The target is a 3-keto-5-aminohexanoate cleavage enzyme from Mesorhizobium, possibly just one domain of it.

Target sequence: MLRILIEISEQELDEAFAVSDGIAAVLDRAGMRRAILLHGSDATVWPFVHRAAERHWSTRVGLEDGKALPDGTTASGNAALTAAAVAIFRAGR

The 85-residue starting minibinder: SVDELLKSIKFIPYSEYEENNPPFIVSSSDPIEVESDEDLRDIISALYNEGDIQKLYLVKEGDIYTLIFDFGDGFNVRIPFKKKN

In silico complex, binder last:
């Protein structure tokens, strides 16, 4: 089954959330009950990980989307980014 | 232990892999290159301290493998990798 991928290019957080929340609302009004995956790039990476954890959506992290860990330091690789995302999901549970 | 998790990995067919599975965190679309079990051990070790991993699954689609970490918390972690030729 396909997941609905929401990729947001907006870097201003208020605008990025407005676009992503707006897309999700349109899908809900259209009766499209597919699982959502939300991910961002650079400035929106970690805010969107938090949003996905809050909404029980899937997400993606990786060097191609952004190299910085939540604390601003450069990740050693994809595994470090993934571990940071796991920590956020577990904290929200 | 990491060694016990490595030995417990189960292959599942891609057709049994459901998109309605719990929410997941996927590592980027560029697969990690793996030459040996040591490289797999490194991947598993990176996540080992994040919680009690209950099961590991392996899905193959073409040349891409996906390692699936099930923590039992209502989400899973998916790390794509490929074998280095």

The site spans an exposed target strand from Ser58 to Val61, its flanking loops, a helical face from Asn78 to Arg90, and a corner around Met1, Arg3 and Leu37. All structures and outcomes here come from a structure prediction model, and real binding may differ. Each variant was compared with its parent, the best design up to that point.

## Variant 1: F24L and G51K

F24L with G51K weakened predicted affinity. In the parent, the binder's loop residue Phe24 lay against target Arg3, Leu37 and Ser58 and hydrogen-bonded through its backbone to Ser58 and Thr59. Binder Gly51 only grazed target Arg90. The variant could not be placed reliably, so its contacts offered no explanation.

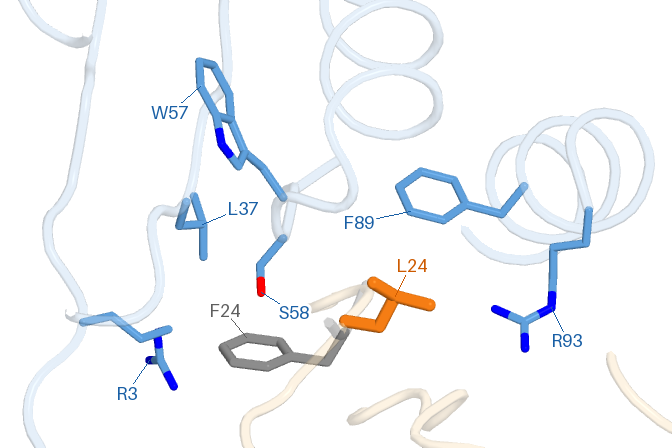
F24L near target Arg3, Leu37 and Ser58, with the old side chain gray, the new one orange and target residues blue. Each close-up shows one of several predicted models, with close polar atoms joined by dashes; a bond that most other predictions lack is treated as absent in the text.

## Variant 2: F24H and S28D

Modelled binding after F24H and S28D moved neither up nor down. His24 kept the backbone bonds and the packing on target Ser58, and hydrogen-bonded to Arg3 and Ser58, perhaps offsetting the lost Leu37 contact. Asp28 kept its backbone bond to target Val61 but gave up packing on Gly62 and Glu64, and put a negative charge beside the latter.

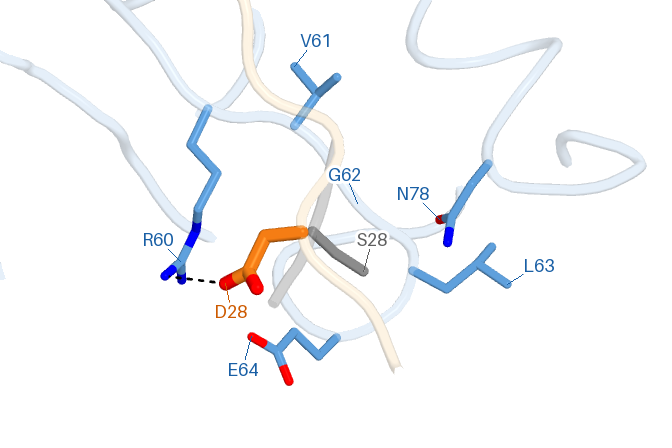
S28D beside target Val61, Gly62 and Glu64.

## Variant 3: S27A and D73S

Incorporating S27A and D73S did not appreciably alter expected affinity. Binder strand position 27 only brushed the target with either side chain. Ser73 lost the salt bridge that Asp73 had made to target Arg90, while packing appeared elsewhere on target Met1 and Ala79. The bridge was apparently dispensable, or its loss was compensated.

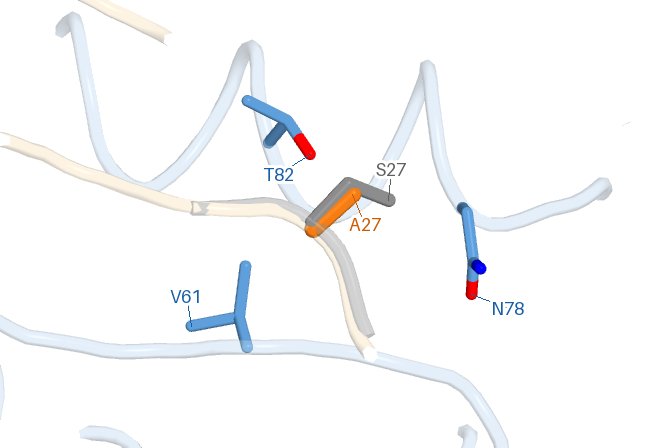
S27A near target Val61, Asn78 and Thr82.

## Variant 4: N21Y and E50P

N21Y with E50P left predicted affinity about as it was. Tyr21 lost the backbone bond to target Arg3. In the binder's second helix, Glu50 had packed on target Ala83 and Val86 and bonded to Arg90, whereas Pro50 made no lasting contact. New interactions, including a salt bridge from binder Asp52 to Arg90, may have balanced these losses.

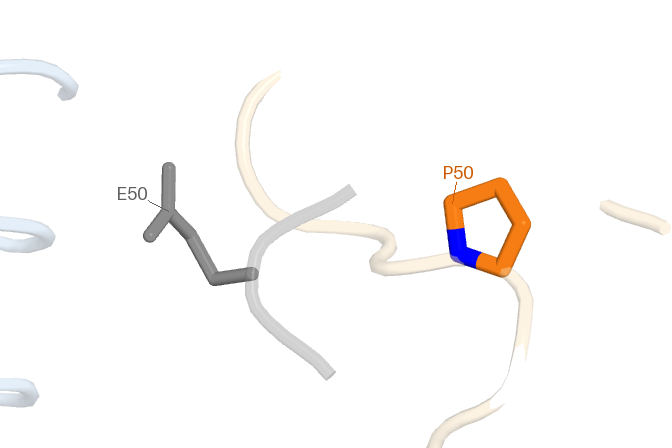
E50P, with the old binder laid onto the new pose and no target residue close enough to draw.

## Variant 5: P22E and D30F

With P22E and D30F, modelled binding moved upward, and this variant became the parent. Pro22 had scarcely reached target Arg3, but Glu22 made a backbone hydrogen bond to it. Asp30 had sat close to target Glu64, and Phe30 replaced that like-charge pairing with packing. Binder Ser28 also bonded to Glu64, and Glu18 to the Met1 backbone. Relieved repulsion and a better-placed loop were both plausible causes.

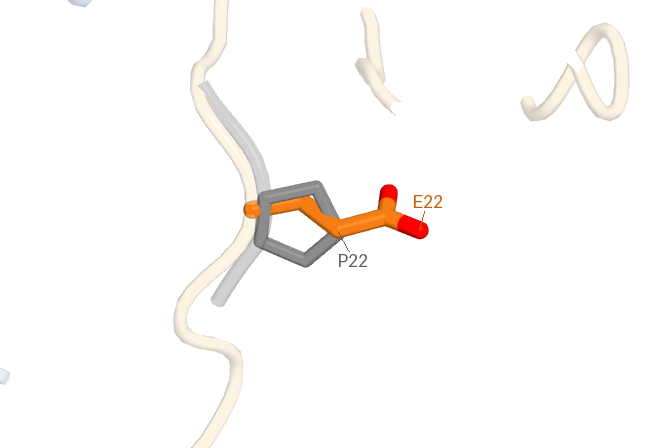
P22E, with no target residue close enough to draw.

## Variant 6: F24S and F30M

Introducing F24S and F30M reduced expected affinity. Ser24 retained the backbone bonds and hydrogen-bonded to target Arg3, but lost the ring's packing on Arg3, Leu37 and Ser58. Met30 hardly reached target Glu64. A small polar group seemed a poor substitute for the ring at 24, though either edit could have been responsible.

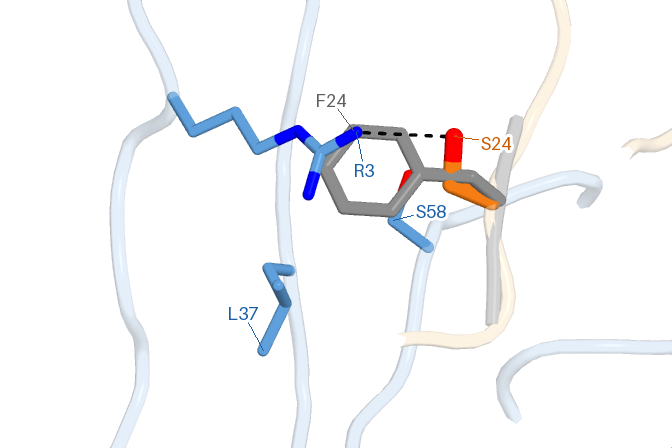
F24S beside target Arg3, Leu37 and Ser58.

## Variant 7: E50V and D52E

E50V with D52E left predicted affinity essentially unchanged. Val50 still packed on target Ala83 and Val86, a nonpolar patch suited to it, but dropped the bond to Arg90. Binder position 52 went from grazing Arg90 to no stable contact. Binder Leu47 and Phe71 also came off Val86, without evident cost.

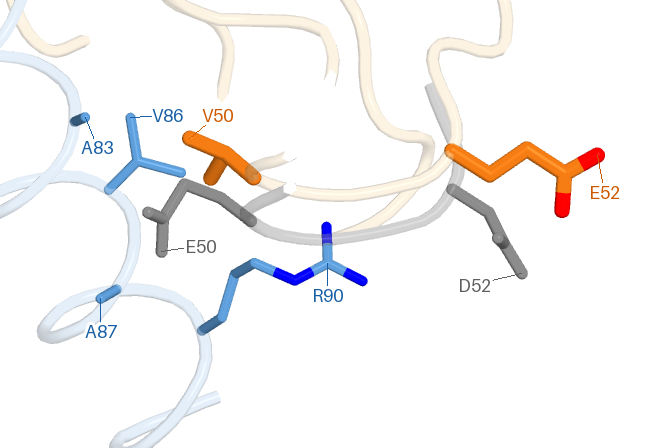
E50V and D52E near target Ala83, Val86 and Arg90.

## Variant 8: F24Q and L47E

After F24Q and L47E, modelled binding fell sharply. Gln24 kept only the backbone bonds to target Ser58 and Thr59. In the binder's second helix, Leu47 had packed on target Val86, while Glu47 lay against Ala79 and hydrogen-bonded to Thr82. The Glu18 bond to target Met1 also went. Losing hydrophobic packing in two places, and bringing a charge to a largely nonpolar face, probably outweighed the new bond.

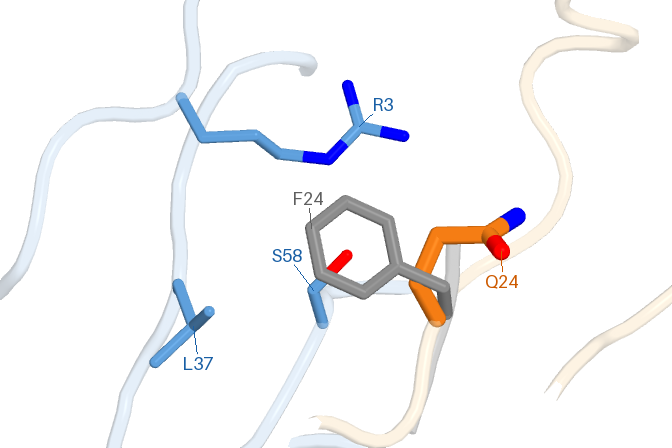
F24Q beside target Arg3, Leu37 and Ser58.

## Variant 9: E35Y and R78Y

Incorporating E35Y and R78Y boosted expected affinity, and both were carried forward. Neither binder position, in a loop and a strand respectively, held a steady target contact before or after. Elsewhere, binder Glu19 took over from Glu18 in bonding to target Met1, Phe30 bonded through its backbone to Asn78, and Asp73 formed a salt bridge with Arg93, while some contacts with Val86 and Arg90 lapsed. The benefit was presumably indirect.

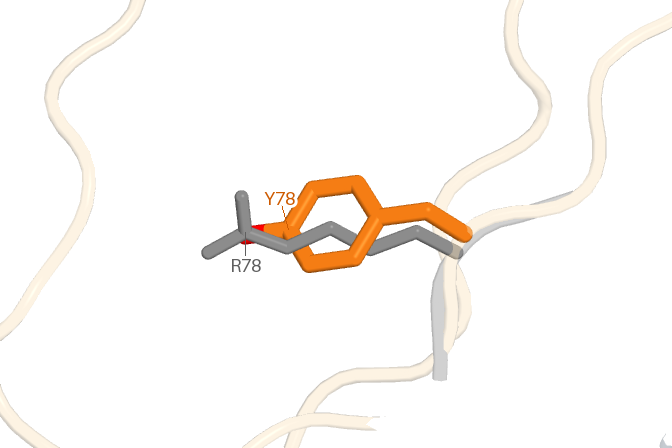
R78Y, with no target residue close enough to draw.

## Variant 10: E22G and L47A

E22G with L47A greatly weakened predicted affinity. Gly22 lost the backbone bond to target Arg3. Leu47 had rested on target Ala83 in this parent, but Ala47 only skimmed Thr82 and Val86. The binder shifted, losing its hold on target Met1, His56 and Trp57. A more flexible loop and a side chain too short to pack on the helix may both have contributed.

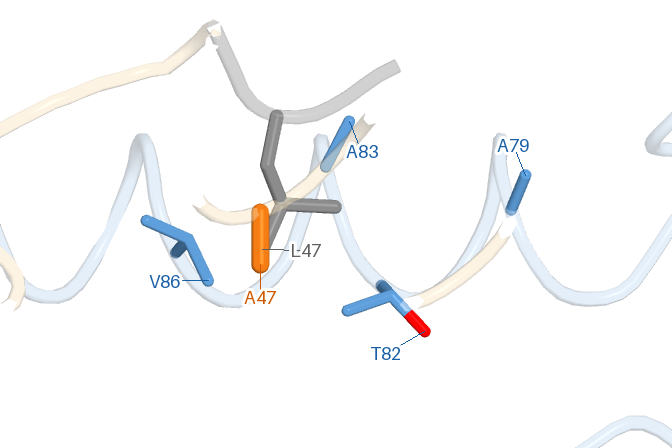
L47A facing target Ala79, Thr82, Ala83 and Val86.

## Variant 11: E19M and P23L

Modelled binding moved downward with E19M and P23L. Met19 could not reproduce the hydrogen bond from Glu19 to the target's Met1 backbone. Pro23 had nestled against target His56 and Trp57, whereas Leu23 only brushed Ser58. Proline sits well against aromatic rings and stiffens a loop, which may explain why a larger hydrophobic residue did not stand in for it.

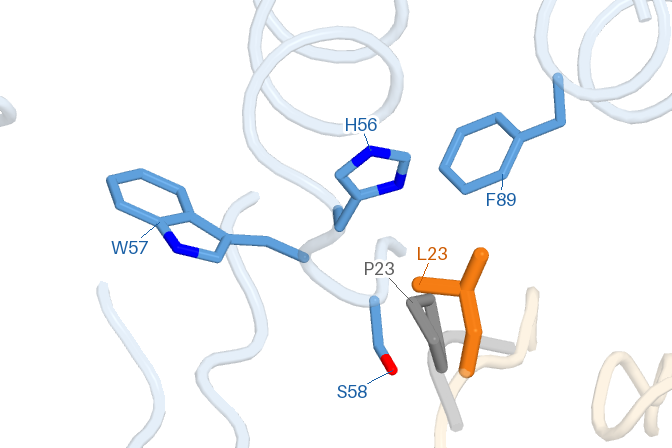
P23L near target His56, Trp57 and Ser58.

## Variant 12: N21F and V26Y

Introducing N21F and V26Y lowered expected affinity. Phe21 lost the packing that Asn21 had made on target Met1. Tyr26, in the binder's pairing strand, kept valine's backbone bonds to target Thr59 and Val61 and its packing on Arg60, so the added bulk brought no new partner. The Glu19 bond to Met1 and the Asp73 bridge to Arg93 also disappeared, possibly accounting for part of the decline.

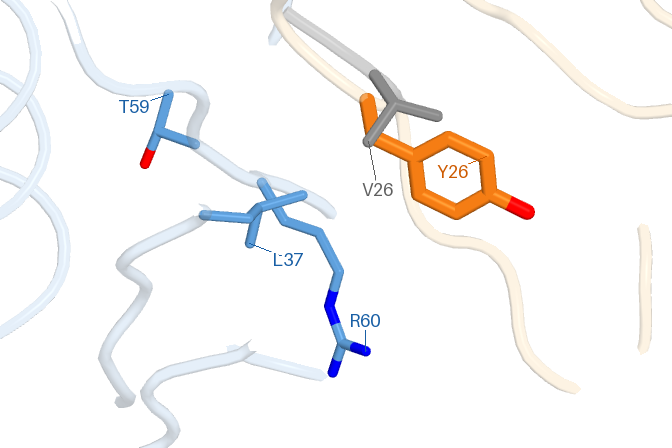
V26Y near target Leu37, Thr59 and Arg60.

## Variant 13: N21D and I32T

N21D with I32T weakened predicted affinity. Asp21 packed on target Met1 as Asn21 had. Binder loop residue Ile32 had leaned on target Asn78, but the smaller, more polar Thr32 did not, and the Phe30 bond to Asn78 vanished too. Other contacts formed along the target helix, including binder Glu33 to Asn78, so the contacts gave no clear cause.

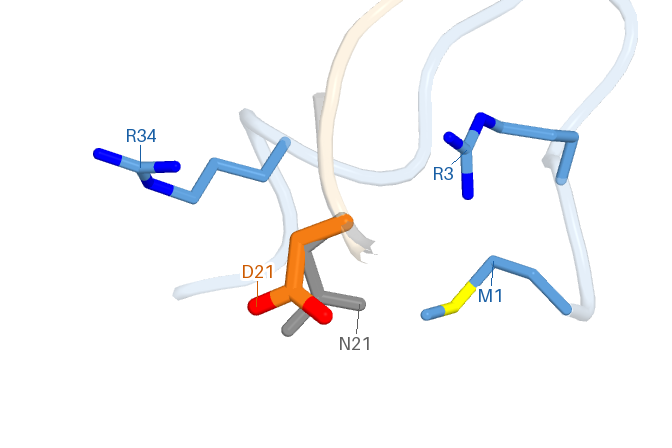
N21D near target Met1, Arg3 and Arg34.

## Variant 14: S45K and F75P

Following S45K and F75P, modelled binding went down. Binder helix position 45 had no steady target contact in either form. Loop residue Phe75 had covered target Phe89 and Arg90, while Pro75 reached only Phe89, and contacts with Asn78 and Ala79 were lost at the helix's other end. An aromatic ring probably suited this spot because it could span both a phenyl ring and an arginine side chain.

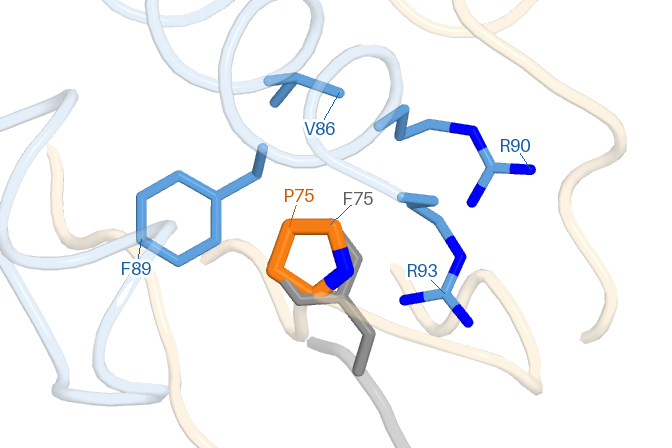
F75P near target Val86, Phe89 and Arg90.

## Variant 15: F24W and F30Y

Incorporating F24W and F30Y reduced expected affinity. Trp24 packed on target His56, Trp57 and Phe89 instead of Arg3, Leu37 and Ser58, and binder Pro23 lost its place on His56 and Trp57. Tyr30 exchanged a backbone bond to target Asn78 for backbone bonding and packing with Glu64. The indole may have been too large for the phenylalanine's niche, displacing its neighbour.

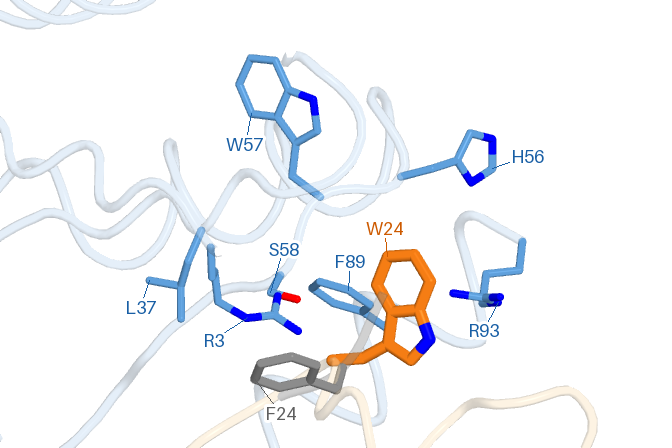
F24W among target Arg3, Leu37, His56, Trp57 and Phe89.

## Variant 16: L6I and E50T

L6I with E50T improved predicted affinity, and both edits were kept. Position 6, in the binder's first helix, made no steady target contact either way. Thr50 retained packing on target Ala83 and Val86 but not Ala87. Binder Ile43 settled on Ala79 and Phe71 on Val86, while Leu47 left Ala83 and Phe30 lost its Asn78 bond. The helices may have fitted together better, but similarly shaped valine had brought no gain in variant 7, so the credit remained uncertain.

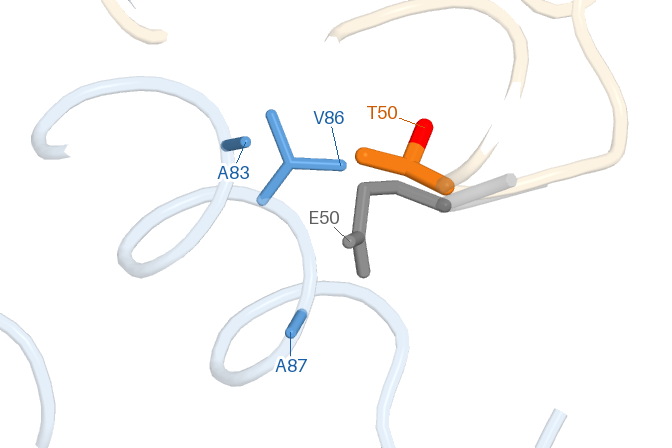
E50T against target Ala83, Val86 and Ala87.

## The resulting design

Variant 16 was the best overall, carrying L6I, P22E, D30F, E35Y, E50T and R78Y. Its interface was modelled with confidence, and its predicted binding was far better than the starting design's.

Final sequence: SVDELIKSIKFIPYSEYEENNEPFIVSSSFPIEVYSDEDLRDIISALYNTGDIQKLYLVKEGDIYTLIFDFGDGFNVYIPFKKKN

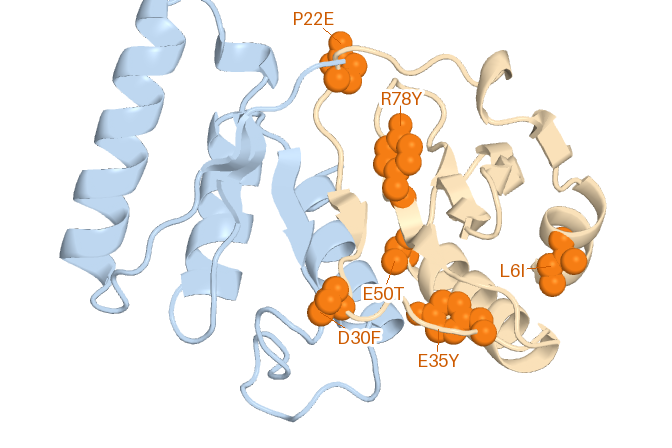
The final complex, with the target pale blue, the binder pale orange and side chains that differ from the start as orange spheres.

## What the target wants

The predictions favored a binder that paired its backbone with the target strand, through positions 24, 26 and 28 to Thr59 and Val61, with Ile25 packed against Ala85, Val86 and Phe89. Position 24 appeared to need a modest ring beside Arg3, Leu37 and Ser58: phenylalanine served and histidine was tolerated, while variants with leucine, serine, glutamine or tryptophan fared worse. The preceding loop did best with Glu19 and Asn21 at target Met1, Glu22 at Arg3, and Pro23 on His56 and Trp57. Near target Glu64, the favored residues were uncharged, Ser28 and Phe30, although a variant with aspartate at 28 held level.

Against the target helix, the predictions favored largely nonpolar cover: Ile43 on Ala79, Thr50 on Ala83 and Val86, Phe71 on Val86 and Arg90, and Phe75 on Phe89 and Arg90. Position 50 accepted varied side chains, and the Asp73 salt bridge seemed optional. Leu47 was worth keeping despite its shifting contacts, since both variants that replaced it fell steeply. The changes to avoid were charging or shortening that leucine, glycine at 22, proline at 75, and trading packed rings for small or flexible side chains. Because every edit was tested with a partner, each single-position preference remains an inference.